User: What surface does this minibinder cover on its target, an ASCH domain-containing protein from leotiomyceta?

Target: MATSSKSDIIIAIRPEHVANIVSRGKNHESRKYLLPSRIKRLWLYETSPASTIKYVATISAGKRLGEIRDSRGLRNDEFDQGNMEHPAKYAYEIQKLEGLPEIISLSDLKQNGWLNEAPQKYCYVKDSMRHVLSALPLDVVFDSASGQPPGYSESLEIRPNAQ

Starting binder: SDEALIARTRAAAQQLDELHLKLVIKILERVLARTRSPRERRFLQELIRIVKEILRQAERRRKAAQ

This is the structural model for those sequences.
């Protein structure tokens, strides 16, 4: 019955880092703060020049320094060793990535009362925003639980705004 | 399944006001405009039809309250 779930947040992230998530080169998102355990999904607000949301990531619980233990992911060794350029204390494994069929621009976000600017830490996704997502057919870019990553060809079909 | 996705769309759309219903329709129509598969087009058209009907119902309620 709890319809007002606080499981989804919006975080700001640079477009280049999102591109690395899409290609699966980056498999953890690191932050200075511990997210409440109820947080399950990150809506990725890509900062300027994109200024859009396109992807929703399902994440693990926070991992501390030394706990990633996966040298294949970008900056994972640096995080574990405490050698990140901008120090972080917690890393969240990106377990699934879903793509919206269209971007949601900052203009759209403002017009719908969902976001006025890039959050400094994070903000909660409003119920109306989550319901819009639920009404749309999403693309599964990858899902680590499936044992089969989303097809190599699927990543090539990520479409920008059709105009 | 298609039936499950349609039910999810209907349930979610019932929770939306007119502003957000219009956004869903706009997005679905953009997707439809670039979709070539006849089966996928029929699926998208059905989603659009459902959301438009829910929007029409919401518009009637607003006008009746004026």
């Amino acid at each position: 019955m709890a319809t007002s779930s606080k499981s989804d947040i919006i975080i700001a992230i640079r477009p280049e880092h999102v591109a690395n998530i899409v290609s699966r080169g980056k498999n953890h998102e690191s932050r200075k703060y511990l997210l409440p355990s109820r947080i399950k999904r990150l809506w990725l607000y890509e900062t300027s020049p994109a200024s859009t949301i396109k992807y929703v990531a399902t994440i693990s619980a926070g991992k501390r320094l030394g706990e990633i233990r996966d040298s294949r992911g970008l900056r994972n060794d640096e995080f574990d060793q405490g050698n990140m350029e901008h120090p972080a204390k917690y890393a969240y494994e990106i377990q699934k990535l879903e793509g919206l069929p269209e971007i949601i621009s900052l203009s759209d976000l403002k017009q719908n009362g969902w976001l006025n600017e890039a959050p400094q830490k994070y903000c909660y996704v409003k119920d109306s925003m989550r319901h819009v997502l639920s009404a749309l057919p999403l693309d599964v870019v990858f899902d680590s639980a499936s044992g089969q990553p989303p097809g190599y060809s699927e990543s090539l079909e990520i479409r920008p705004n059709a105009q | 399944s298609d039936e499950a996705l349609i039910a999810r769309t209907r349930a979610a759309a019932q929770q939306l006001d007119e502003l957000h219903l219009k956004l869903v329709i706009k997005i679905l129509e953009r997707v439809l405009a670039r979709t070539r598969s006849p089966r996928e087009r029929r699926f998208l058209q059905e989603l659009i039809r459902i959301v438009k009907e829910i929007l029409r119902q919401a518009e009637r309620r607003r006008k009746a309250a004026q």

Expert: It covers a largely nonpolar patch formed by the target's Trp114, Val132, Ala135, Leu136 and Pro137, bordered by polar residues such as Glu102, Asn112 and His131. The 66-residue binder meets it mainly with the first two of its three helices. All structures and binding effects here are predictions, as none of these binders has been made or assayed.

User: What does Leu5Gln do in the binder's first helix?

Expert: Leu5Gln is predicted to strengthen binding. Leucine has no lasting contact, whereas glutamine hydrogen-bonds to the target backbone at Ser134 and Leu136 and rests against Pro137. The binder's Arg8 gives up its bonds to those same residues, so glutamine's amide may simply suit this backbone better. This variant becomes the baseline.

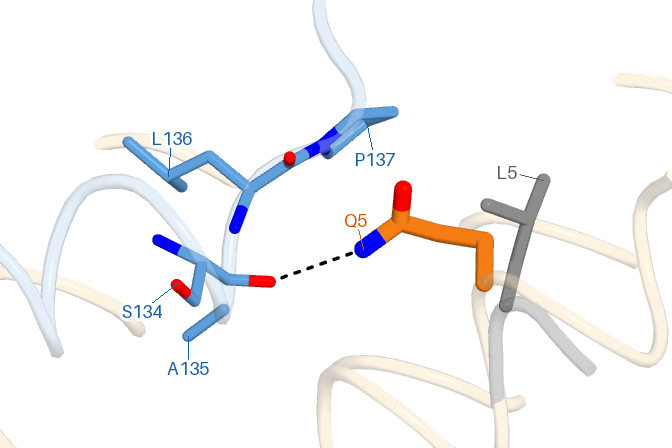
Leu5Gln beside target residues Ser134 to Pro137, with the old side chain gray, the new one orange and the target's residues blue. Here and below, any dashes link polar atoms that lie close in one sampled model; the description keeps to bonds found in a majority of the models.

User: What about Gln5Ile with Leu19Ser, in the second helix?

Expert: The pair is predicted to weaken binding. Isoleucine still touches the target's Pro137, but its side chain cannot hydrogen-bond, and the backbone bonds pass back to the binder's Arg8. Ser19 loses leucine's glancing contact with the target's Gln111 and Asn112. Either mutation could be responsible.

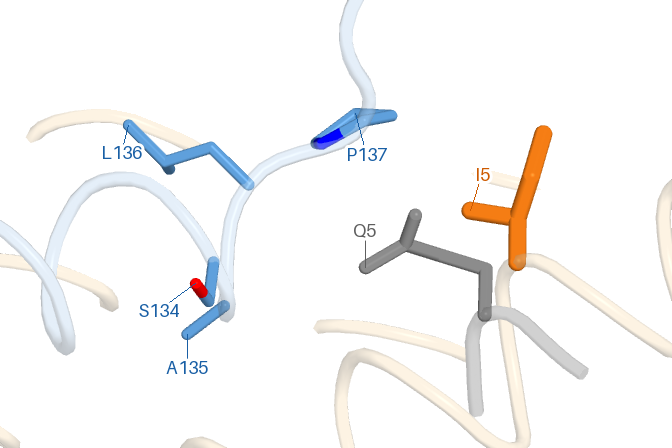
Gln5Ile beside target residues Ser134 to Pro137.

User: And Gln5Asn alone?

Expert: Gln5Asn is predicted to weaken binding. Asparagine keeps the amide but makes no stable contact with the target. Being one carbon shorter, it probably cannot reach the backbone that glutamine engages.

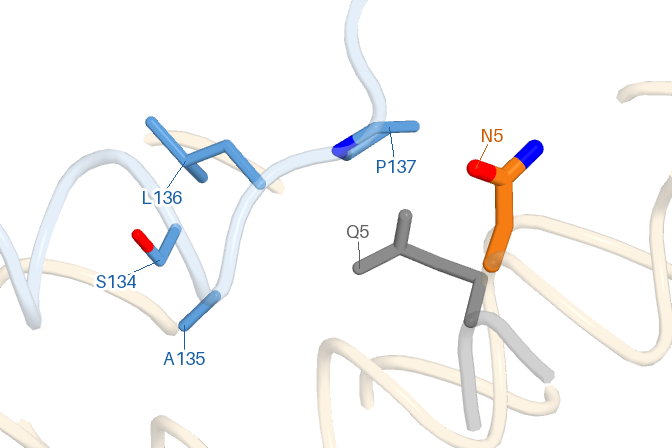
Gln5Asn with the target's Ser134, Ala135, Leu136 and Pro137.

User: How do Leu23Phe and Glu40Arg fare together?

Expert: They are predicted to strengthen binding, and both enter the baseline. In the second helix, Leu23 touches only the target's Trp114, while phenylalanine also reaches Ile104, Asp108, Asn112 and Val132. The broad ring plausibly fills space that leucine leaves open. Position 40, in the third helix, has no persistent target contact either way, though a contribution from its charge reversal cannot be excluded.

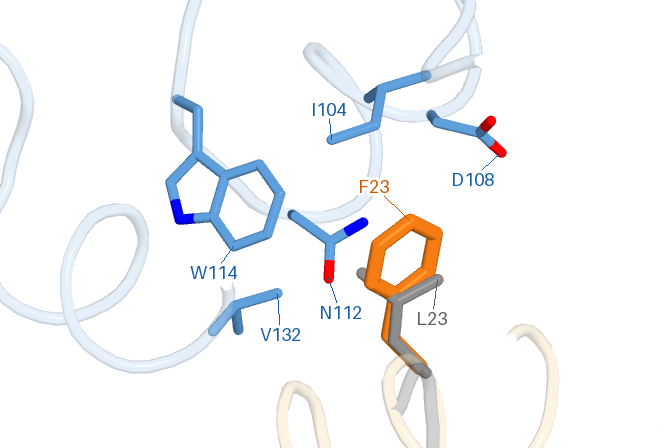
Leu23Phe among the target's Ile104, Asp108, Asn112, Trp114 and Val132.

User: What happens with Gln5Trp?

Expert: Tryptophan here is predicted to weaken binding. It lies against the target's Pro137 and Leu138 but lacks both of glutamine's backbone bonds, and the binder's Arg8 recovers only the one to Ser134. Extra nonpolar surface seems a poor substitute for a well-placed amide.

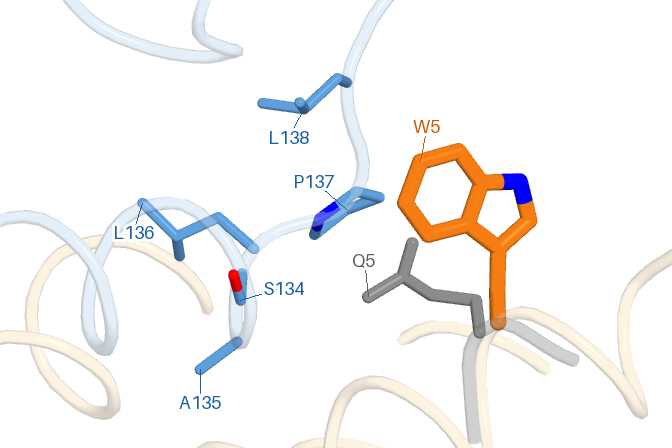
Gln5Trp alongside target residues Ser134 to Leu138.

User: And Phe23Leu combined with Arg34Ser?

Expert: This variant is predicted to weaken binding greatly. Position 23 shrinks back to touching only the target's Trp114, and serine, farther along the second helix, loses arginine's salt bridge to the target's Glu102. Nonpolar packing and a charge pair disappear together, so their shares of the loss cannot be separated.

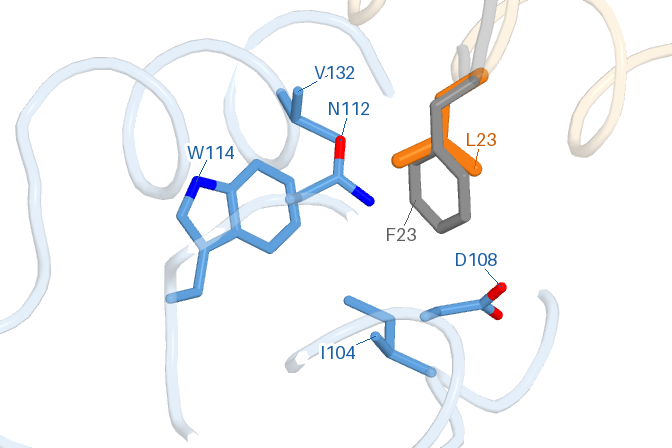
Phe23Leu amid the target's Ile104, Asp108, Asn112, Trp114 and Val132.

User: What comes of Leu19His with Arg30Met?

Expert: Predicted binding stays about the same. Histidine keeps leucine's contact with the target's Asn112 and adds hydrogen bonds to it and to the Gln111 backbone, but the binder's neighboring His20 loses its bond to Trp114, perhaps offsetting the gain. Met30 leans on the target's Glu102 as arginine does. Neither mutation is kept.

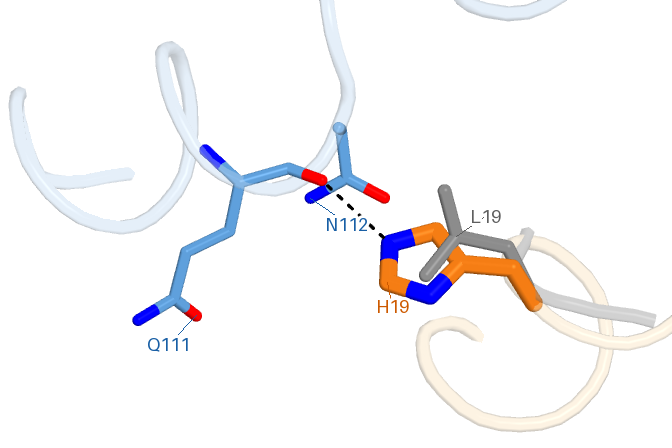
Leu19His next to the target's Gln111 and Asn112.

User: What does Leu16Phe do in the loop between the first two helices?

Expert: Leu16Phe is predicted to weaken binding. Leucine sits against the target's Ser128, His131 and Val132, and phenylalanine trades Ser128 for Ala135. Some contacts form elsewhere, but the binder's Gln5 loses its backbone bonds, suggesting that the larger ring nudges the first helix out of place.

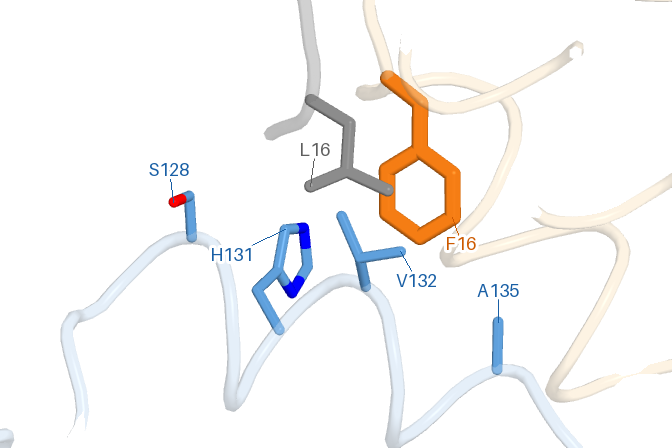
Leu16Phe with the target's Ser128, His131, Val132 and Ala135.

User: How about Gln15Leu plus Leu19Thr?

Expert: Together they are predicted to leave binding essentially unchanged, so the baseline stands. Either side chain at position 15, in the first helix, touches the target's His131. Thr19 only grazes the target's Gln111 and Asn112, which suggests that leucine's firmer contact with Asn112 is dispensable.

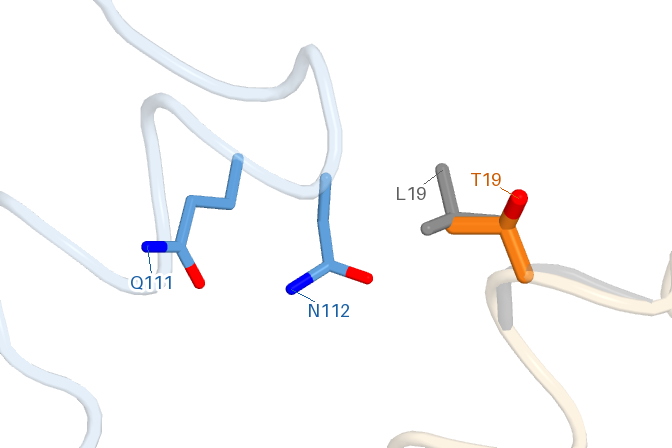
Leu19Thr near the target's Gln111 and Asn112.

User: And Leu16Ser?

Expert: Leu16Ser makes little difference to predicted binding and is not carried forward. Serine merely brushes the target's His131 and gives up Ser128 and Val132. This loop position apparently tolerates lost packing more readily than added bulk.

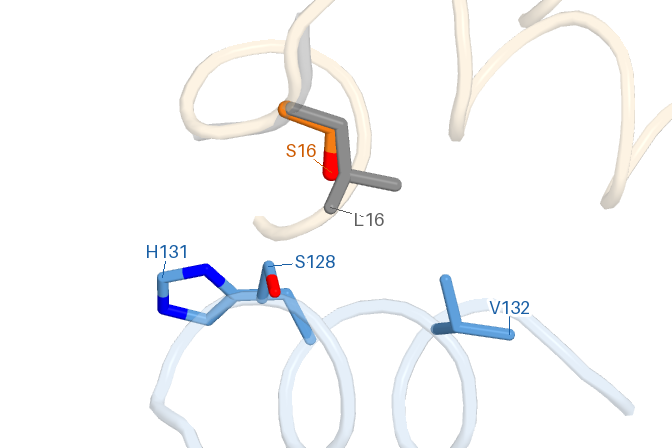
Leu16Ser with the target's Ser128, His131 and Val132.

User: What about Val31Leu, in the second helix?

Expert: Binding is predicted to hold level, and valine stays. Both side chains rest on the target's Pro101, so leucine's extra carbon finds no new partner.

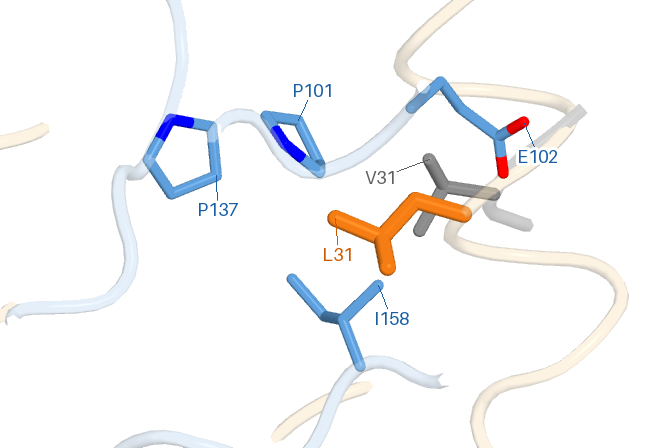
Val31Leu with the target's Pro101, Glu102, Pro137 and Ile158.

User: How does Arg34His compare?

Expert: It is predicted to bind about as well as the baseline, which keeps arginine. The salt bridge to the target's Glu102 becomes a hydrogen bond. A polar partner for that carboxylate may be enough, even without a full positive charge.

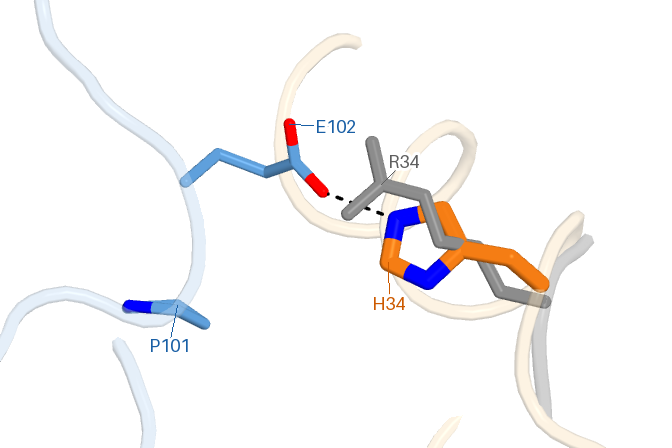
Arg34His beside the target's Pro101 and Glu102.

User: What do Thr9Ile and Leu19Ser do together?

Expert: The combination is predicted to weaken binding. In the first helix, isoleucine extends threonine's packing from the target's Ala135 to Leu136 and Pro137, but lacks the hydroxyl that bonds to the Ala135 backbone. The binder's Gln5 loses its backbone bonds too, and Ser19 no longer reaches the target's Asn112. Lost hydrogen bonding is a plausible cause, although neither mutation appears alone.

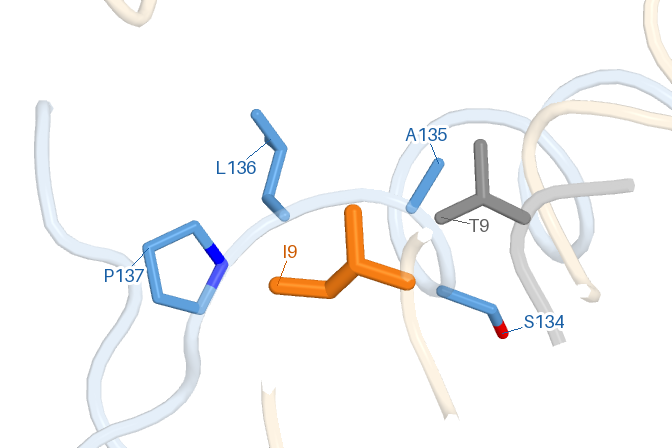
Thr9Ile alongside target residues Ser134 to Pro137.

User: And Asp17Gly, in the binder's loop?

Expert: No real change in binding is predicted, and aspartate remains. Neither residue has a steady partner on the target, which may explain why removing the charge matters little.

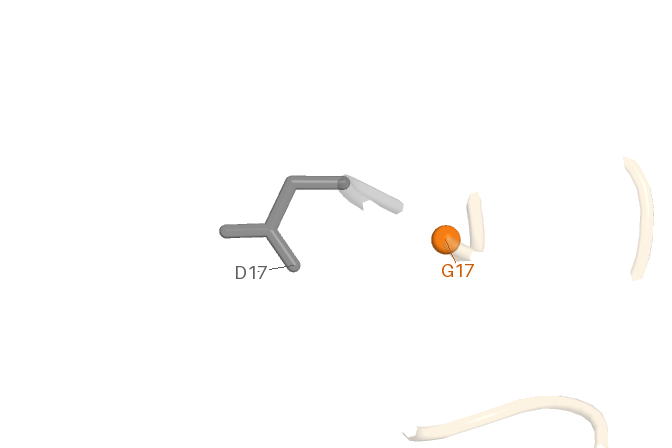
Asp17Gly, with no target residue close enough to draw.

User: What is the effect of Leu28Val?

Expert: Leu28Val is predicted to leave binding much as it is. Leucine, in the second helix, lies against the target's Leu136 and Pro137, whereas the shorter valine just skims Leu136. That packing appears to contribute little. The baseline retains leucine.

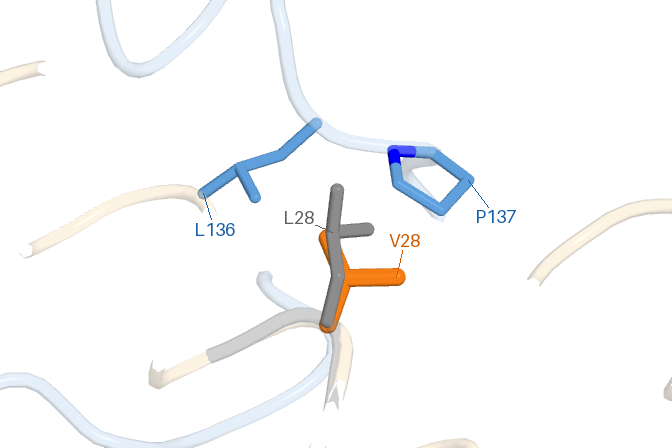
Leu28Val near the target's Leu136 and Pro137.

User: What about Val24Trp, one helical turn earlier?

Expert: Val24Trp is predicted to weaken binding sharply. Tryptophan meets the same target residues as valine, Val132 and Ala135, but the binder's Gln5 loses both its backbone bonds and its contact with Pro137. The likely explanation is that a space suited to valine cannot hold an indole ring without shifting the binder.

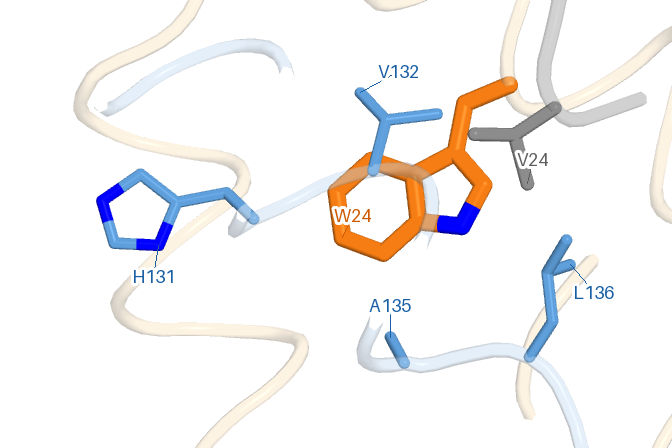
Val24Trp with the target's His131, Val132, Ala135 and Leu136.

User: And Leu16Tyr with Val24Leu?

Expert: These mutations are predicted to weaken binding by a wide margin. Tyr16 gains a hydrogen bond to the target's His131 backbone but leaves Ser128, while Leu24 keeps valine's partners. In the binder's first helix, Gln5 comes off Pro137 and replaces Thr9 in bonding to the Ala135 backbone. Crowding would fit the other enlargements at positions 16 and 24, but this pair cannot show which matters more.

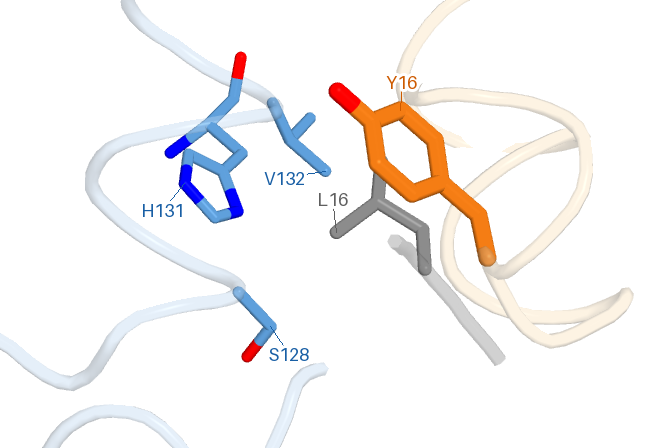
Leu16Tyr with the target's Ser128, His131 and Val132.

User: What does Phe43Asn do in the third helix?

Expert: Predicted binding is roughly unaltered, and phenylalanine stays. Asparagine drops the ring's contact with the target's Pro137, and the binder's Gln5 loses its backbone bonds. The contacts do not explain why this is tolerated, which cautions against treating those bonds as indispensable.

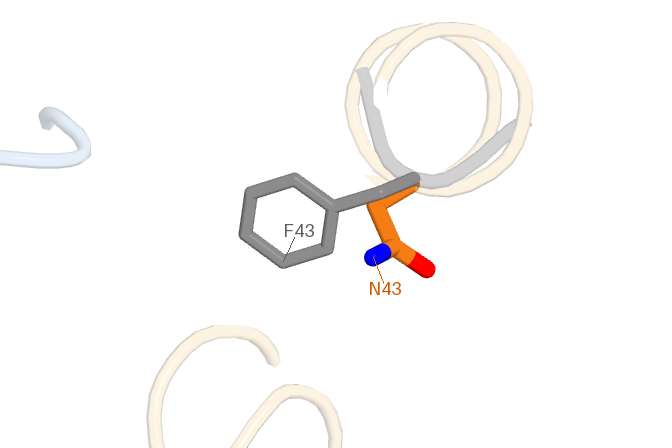
Phe43Asn, with the old binder laid onto the new pose and no target residue close enough to draw.

User: Which design comes out best overall?

Expert: The baseline carrying Leu5Gln, Leu23Phe and Glu40Arg does. It is predicted to bind far more strongly than the start, and its interface is modelled with confidence.

Final binder: SDEAQIARTRAAAQQLDELHLKFVIKILERVLARTRSPRRRRFLQELIRIVKEILRQAERRRKAAQ

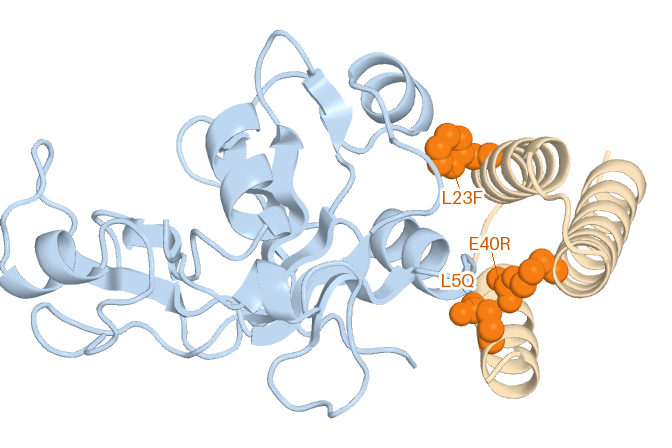
The whole final complex, with the target pale blue, the binder pale orange and the side chains that differ from the start as orange spheres.

User: What does this target want from a binder?

Expert: The predictions favor a snug nonpolar center with polar partners at its edges. At binder position 23, that means phenylalanine against the target's Trp114 and its neighbors, though the evidence comes from paired mutations. Beside it, position 24 favors compact valine against the target's Val132 and Ala135.

Along the target backbone from Ser134 to Leu136, glutamine is the preferred residue tried at binder position 5, apparently for its reach and hydrogen bonding, and Thr9 probably helps. Opposite the target's Glu102, arginine or histidine serves at binder position 34.

The changes to avoid are added bulk at binder positions 16 and 24, shorter or nonpolar replacements for Gln5, and losing Phe23 and Arg34 together. Positions 17, 28, 31 and 43 each tolerate the substitution tried, so they appear to offer more freedom.